# Mutations in a minibinder against a MoaD/ThiS family protein

The target was a MoaD/ThiS family protein.

Target sequence: MREFSEQPRSSQQVPQFRIPGPLRNLSGGQPVVEVQAEDLRGAIDALDGLHPGFRGRLLDDQGEPREFVNLFLNEDDVRLGDGLASKLKATDEIAIVPAVAGGA

Starting binder sequence: PISQKDFLIIVSEALHLAGFDDFGDENVEAEQLSVSDFKKLLKENNLTLKDMIEGYKIYGKELKPSYRKFFEELIKRAKQ

Computed backbone of the complex, before any changes:
């Protein structure tokens, strides 16, 4: 996946979570929540700090992603890359998507 | 064309509206989501039925079999 070093992005200064419908009760109805973090694990911690409950919905007791949710960093499923260690840029979007895919 | 991420988001929201409230495997019947509610969902996301039909052609084989059946039947009802 090609990263663009040119910076034609808007004034967004921190990563954003895109919150799916089933979880919007936790975010007070917000479809997007901004967080400051250096990596995805830190972003989930920040999200839970702003809106308690998200960590338990996204991570198991060992702090690893639950099997029934997928996380996309921009267009990329993080499981195919660095997982929770994935580094974040100010323009990144983290999409929380229930795991509906099951094909090969 | 619709992205894989956006396609999967709509599929998961449709399943949620049809009563699949958790992130697990369940057999969900298309009749439990009205065409009106499905079209409202698409409109709220600036998507059309055509977008979803094309997205299904590209990404539909990635869905679990029960969800493919659900979505195929939902699309067929929505075309009417």
């Amino acid at each position: 996946m090609r990263e663009f070093s040119e910076q034609p992005r808007s004034s967004q200064q921190v990563p954003q979570f895109r919150i799916p419908g089933p979880l919007r009760n936790l975010s007070g109805g917000q479809p997007v929540v901004e967080v400051q973090a250096e990596d995805l694990r830190g972003a989930i911690d920040a999200l839970d700090g702003l809106h308690p409950g998200f960590r338990g919905r996204l991570l198991d007791d060992q702090g690893e992603p639950r099997e029934f949710v997928n996380l996309f960093l921009n267009e990329d499923d993080v499981r195919l890359g660095d997982g929770l260690a994935s580094k974040l840029k100010a323009t990144d979007e983290i999409a929380i998507v229930p795991a509906v895919a099951g094909g090969a | 064309p619709i992205s894989q991420k956006d396609f999967l988001i709509i599929v998961s929201e449709a399943l949620h509206l049809a009563g699949f409230d958790d992130f697990g495997d369940e057999n969900v019947e298309a009749e439990q989501l009205s065409v009106s509610d499905f079209k409202k969902l698409l409109k709220e996301n600036n998507l059309t039925l055509k977008d979803m039909i094309e997205g299904y052609k590209i990404y539909g084989k990635e869905l679990k079999p029960s969800y493919r059946k659900f979505f195929e039947e939902l699309i067929k009802r929505a075309k009417q």

All structures and changes in binding described here were predicted rather than measured.

## Leucine in place of Ile9, glutamate in place of His16, histidine in place of Glu62

In the starting binder, Ile9 lay against the target's Arg18 and Val97, His16 touched its Pro22, and Glu62 shared a backbone hydrogen bond with its Gly102. Together, the mutations were computed to be unfavorable. The candidate could not be placed reliably, and no single mutation could be blamed.

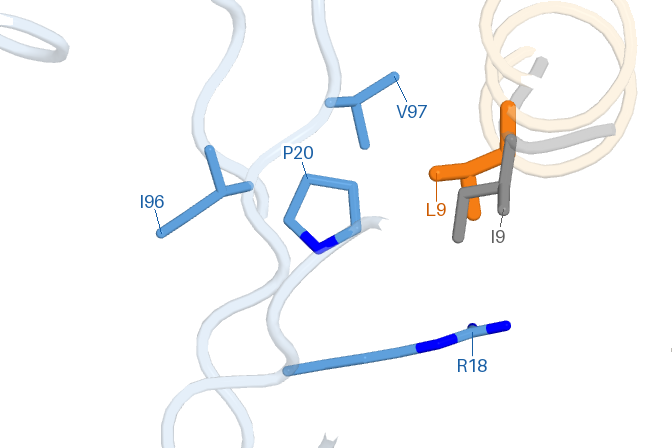
Leucine (orange) in place of binder Ile9 (gray), with target Arg18, Pro20, Ile96 and Val97 (blue). Each close-up shows one of several predicted models, with close polar atoms joined by dashes; the text counts only contacts that most of the models share.

## Isoleucine in place of Glu13, aspartate in place of Phe23

Binder Glu13 hydrogen-bonded to the backbone of target Gly21, while Phe23 nestled among the target's Pro22, Leu23, Phe68, Val69 and Pro98. Predicted affinity decreased sharply, leaving no dependable pose. A charge probably suited that nonpolar patch poorly, although the aspartate was not tested alone.

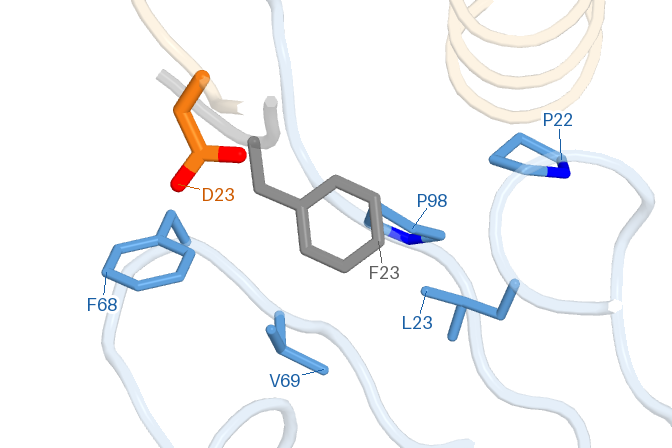
Aspartate in place of Phe23, with target Pro22, Leu23, Phe68, Val69 and Pro98.

## Glutamine in place of Glu62, leucine in place of Tyr67

This candidate altered binder Glu62, bonded to target Gly102, and binder Tyr67, which rested on target Val100. Predicted affinity was essentially unchanged, and neither mutation was kept. Both contacts survived, presumably because the bond needed only backbone atoms and leucine remained hydrophobic.

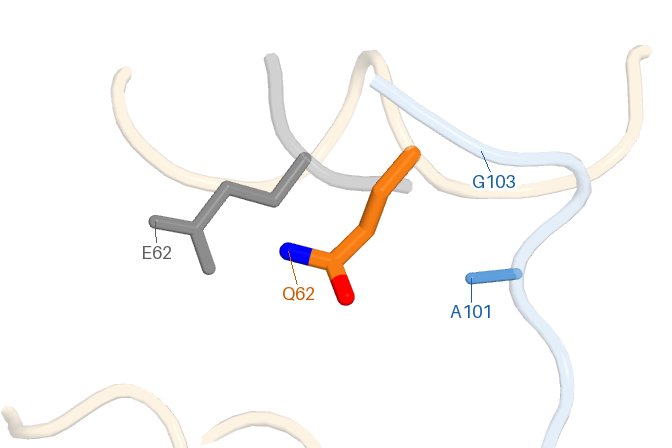
Glutamine in place of Glu62, with target Ala101 and Gly103.

## Leucine in place of Glu13

Leucine removed the binder carboxylate that bonded to target Gly21. The modelled interface held about level, and the working design stayed as it was. Leucine only grazed Gly21, and the binder shifted, gaining contacts with target Val97, Pro98 and Arg57 while losing some with Val100 and Gly102. These changes may have cancelled out.

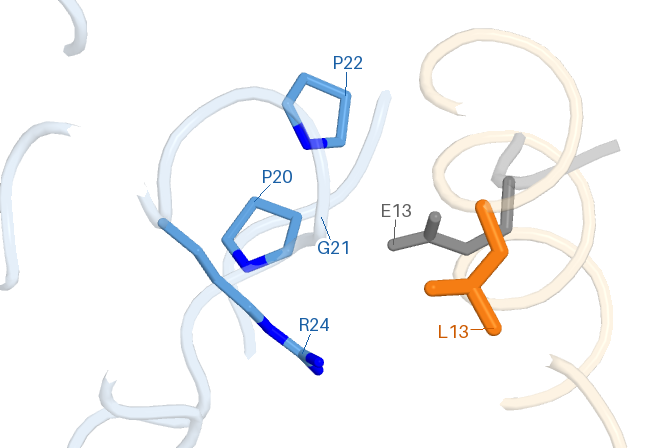
Leucine in place of Glu13, with target Pro20, Gly21, Pro22 and Arg24.

## Phenylalanine in place of Glu13

Here an aromatic ring replaced the same hydrogen-bonding partner of target Gly21. The mutation was computed to be unfavorable and gave no trustworthy pose. Since leucine had been tolerated, the ring's bulk or shape was a likelier cause than the missing bond alone.

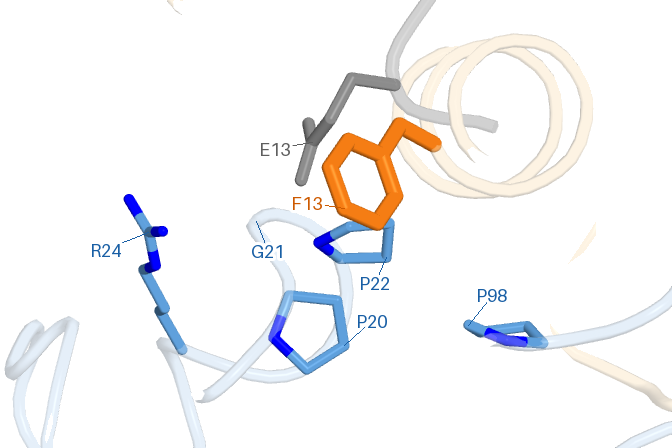
Phenylalanine in place of Glu13, with target Gly21, Pro22, Arg24 and Pro98.

## Tyrosine in place of Leu8 and His16, isoleucine in place of Leu33

On the binder's first helix, Leu8 merely brushed target Phe72, Val97 and Val100, and His16 touched target Pro22. Loop residue Leu33 made no lasting contact. The modelled interface improved greatly, and this candidate became the working design.

Tyr8 packed against the target's Phe72, Val100 and Ala101, while Tyr16 covered its Gly21 and Pro22 and hydrogen-bonded to the Gly21 backbone. Binder Lys64 also gained packing against target Val100. The larger rings plausibly filled the interface better, though individual contributions could not be separated.

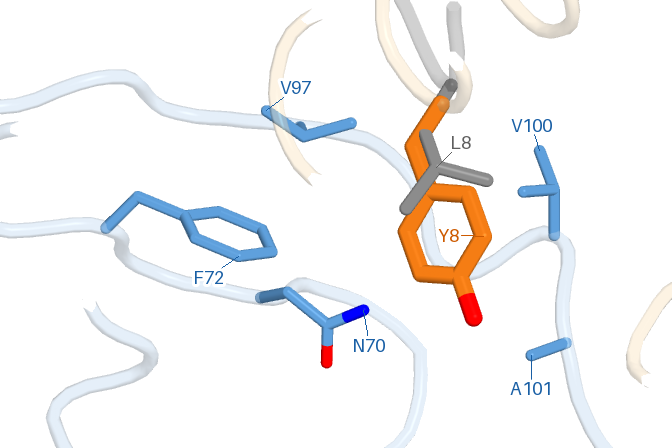
Tyrosine in place of Leu8, with target Phe72, Val97, Val100 and Ala101.

## Asparagine in place of Asp21, tryptophan in place of Lys64

Binder Asp21 had no stable target partner, whereas Lys64 lay along target Val100, Ala101 and Gly102, sharing a backbone hydrogen bond with Val100. Predicted affinity increased, and both mutations were carried forward. Trp64 preserved those contacts, reached target Ala99 and bonded to the Gly102 backbone, while Asn21 skimmed target Pro22. The broad indole may have suited this loop of small residues, but its effect was not isolated.

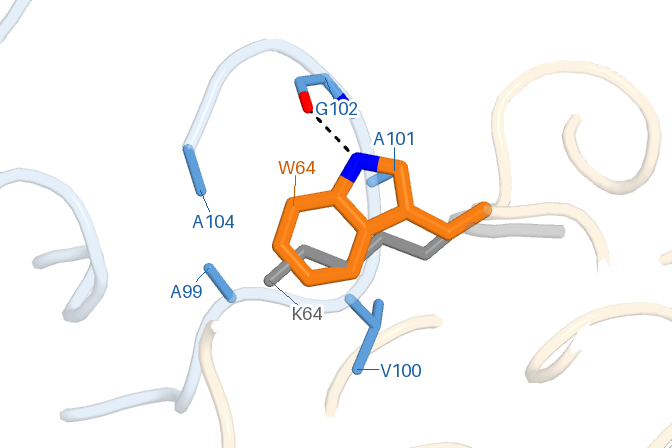
Tryptophan in place of Lys64, with target Ala99, Val100, Ala101 and Gly102.

## Proline in place of Asn27

Asn27 sat in a binder loop without persistent target contact. With proline there, the modelled interface deteriorated. Proline made no steady contact either, so the contacts offered no explanation; it may have strained the loop.

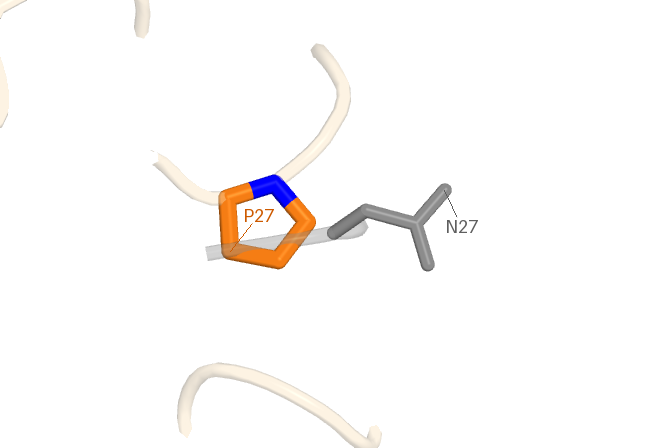
Proline in place of Asn27, with no target residue close enough to draw.

## Aspartate in place of Phe20

Phe20, another binder loop residue, also lacked a regular target partner. Its replacement was computed to be unfavorable. Aspartate did not engage the target, and binder Trp64 lost its packing against target Gly102, perhaps because the phenyl ring had supported the binder's fold.

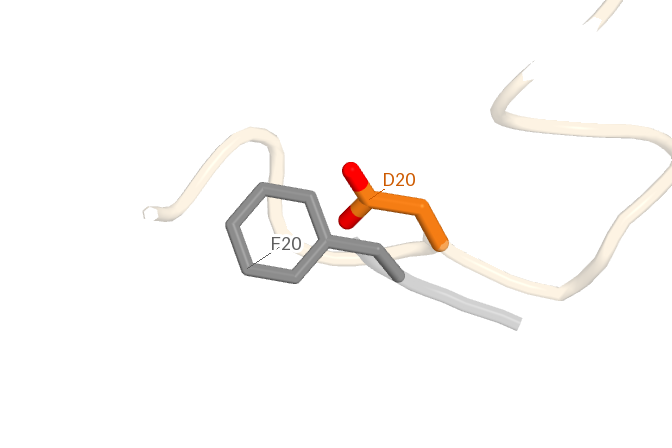
Aspartate in place of Phe20, with no target residue near enough to show.

## Tyrosine in place of Leu63

Binder Leu63 leaned on target Val100 from a loop. Tyrosine brought a large decrease in predicted affinity. No reliable pose emerged, suggesting that the ring did not fit the space leucine had occupied.

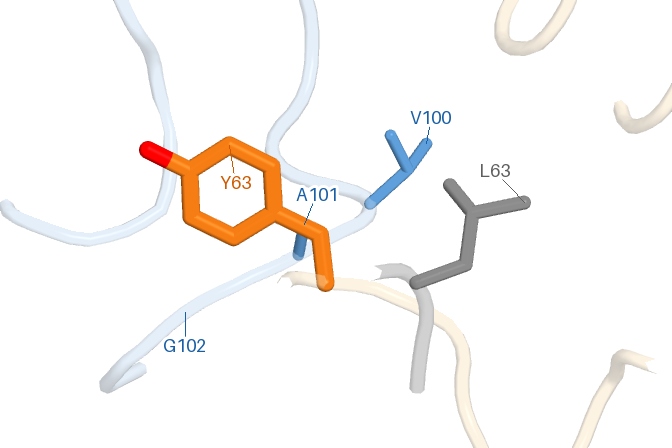
Tyrosine in place of Leu63, overlaid on the earlier design's pose, with target Val100, Ala101 and Gly102.

## Glutamate in place of Tyr67

Tyr67, on the binder's fourth helix, also touched target Val100. This mutation was computed to be strongly unfavorable, and the binder's placement became uncertain. Given the earlier tolerance of leucine, the position appeared to need nonpolar surface more than an aromatic ring.

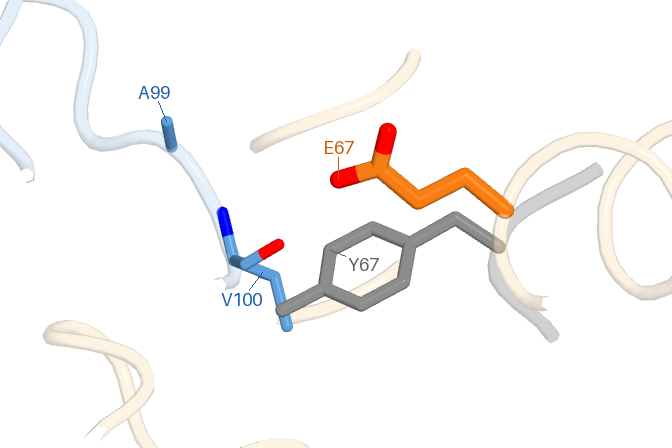
Glutamate in place of Tyr67, with target Ala99 and Val100.

## Glutamate in place of Ser3

Binder Ser3 formed a hydrogen bond with target Glu75. Predicted affinity decreased on its replacement. The new glutamate still touched Glu75, but set two negative charges close together, probably exchanging attraction for repulsion.

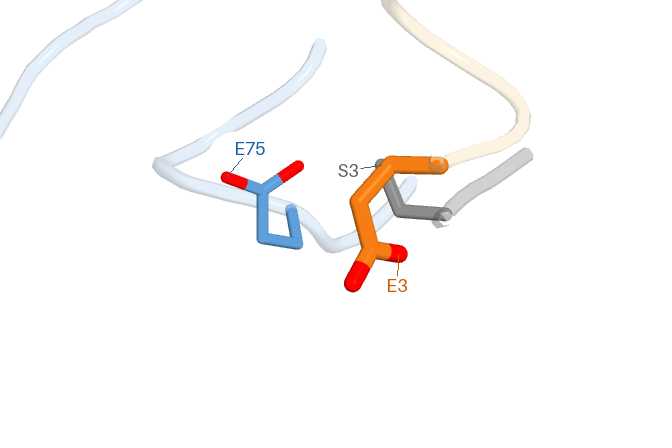
Glutamate in place of Ser3, with target Glu75.

## Tryptophan in place of Ser12

The small Ser12 of the binder's first helix sat against target Pro98. The modelled interface deteriorated markedly with tryptophan. The indole touched target Pro22, Pro98 and Val100 and bonded to the Ala99 backbone, but binder Tyr8 lost contact with target Ala101. Crowding seemed to outweigh the added contacts.

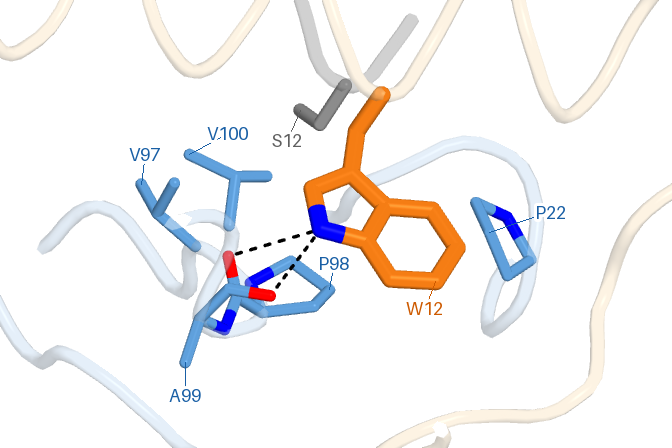
Tryptophan in place of Ser12, with target Pro22, Pro98, Ala99 and Val100.

## Phenylalanine in place of Leu63

This candidate put a ring without a hydroxyl where binder Leu63 met target Val100. Predicted affinity decreased steeply. Phe63 still reached Val100, but binder Tyr8 parted from target Ala101, and Tyr16 lost its bond to target Gly21. Taken with the tyrosine result, this pointed to aromatic bulk as the difficulty.

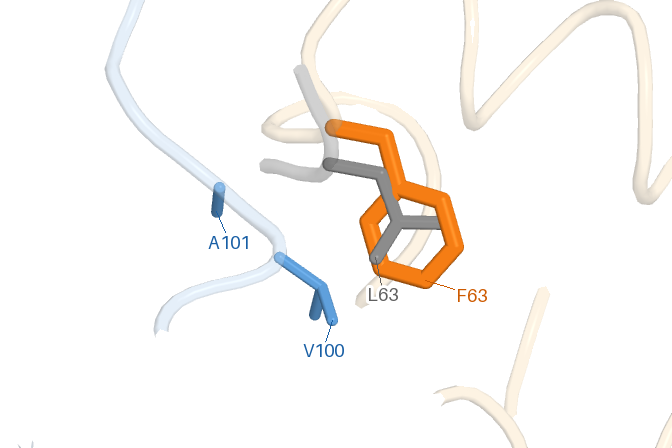
Phenylalanine in place of Leu63, with the old binder overlaid on the new pose beside target Val100 and Ala101.

## Tyrosine in place of Lys5 and Leu63

Binder Lys5 formed salt bridges with the target's Glu75 and Glu93, lay across its Phe72 and Ala95, and bonded to its Asn74 backbone. The pair of mutations was computed to be highly unfavorable, with no credible pose. Tyr63 had been very damaging alone, so the cost of losing the lysine remained unknown.

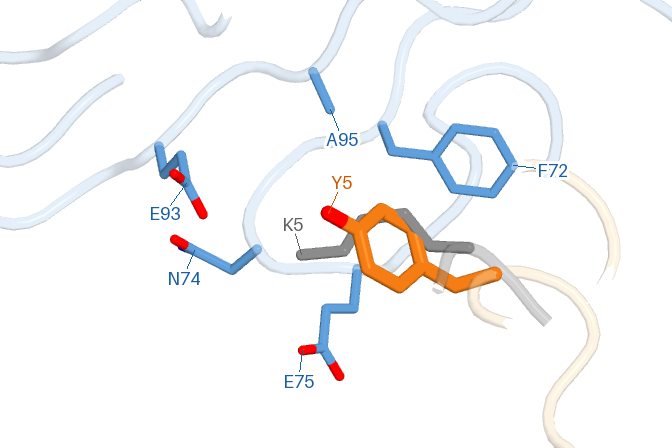
Tyrosine in place of Lys5, with target Phe72, Asn74, Glu75, Glu93 and Ala95.

## Asparagine in place of Asp25

Asp25 occupied a binder loop and had no sustained target contact. Predicted affinity increased, and the mutation entered the working design. Asn25 likewise stayed off the target, and the bonds from binder Lys5 and Tyr16 to the target backbone disappeared. The contacts therefore did not explain the gain, though removing a charge may have helped.

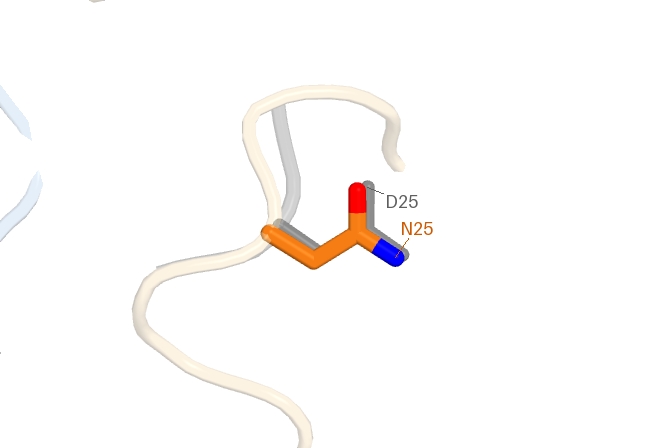
Asparagine in place of Asp25, with no target residue within drawing distance.

## The resulting design and what the predictions favored

The best design carried Tyr8, Tyr16, Asn21, Asn25, Ile33 and Trp64. Its interface was modelled with confidence, and its predicted affinity was far above that of the starting binder.

Final binder sequence: PISQKDFYIIVSEALYLAGFNDFGNENVEAEQISVSDFKKLLKENNLTLKDMIEGYKIYGKELWPSYRKFFEELIKRAKQ

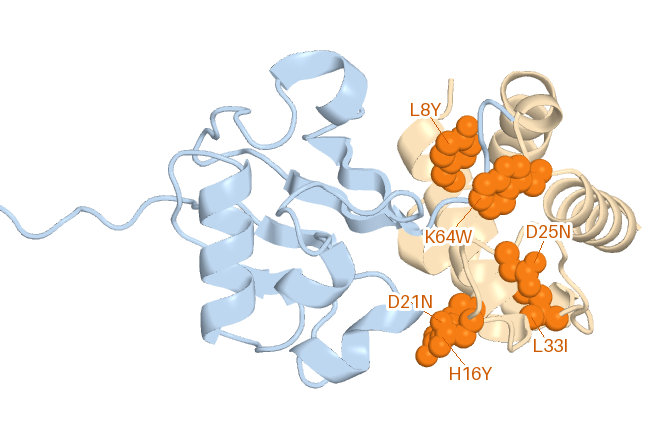
The final complex, with the target pale blue, the binder pale orange and side chains that differ from the start as orange spheres.

The predictions favored nonpolar cover for the target's Pro98 to Gly102 stretch. The binder supplied it through aromatic rings at positions 8 and 64, each introduced alongside other mutations, together with Val11, Leu63, a hydrophobic residue at 67 and a small one at 12. Binder Tyr16 and Phe23 covered target Pro22, and Ile9 lay against target Arg18 and Val97.

Around these patches, the favored design offered complementary polar groups: Ser3 and Lys5 for target Glu75, Lys5 for target Glu93, Asp6 and Asn45 for target Arg18, and the more replaceable Glu13 for target Gly21 and Arg24.

The predictions disfavored the aromatic rings tried at binder positions 12, 13 and 63, and acidic side chains at 3, 67 and probably 23. Away from the interface, they favored keeping Phe20, avoiding proline at 27 and using asparagine rather than aspartate at 25.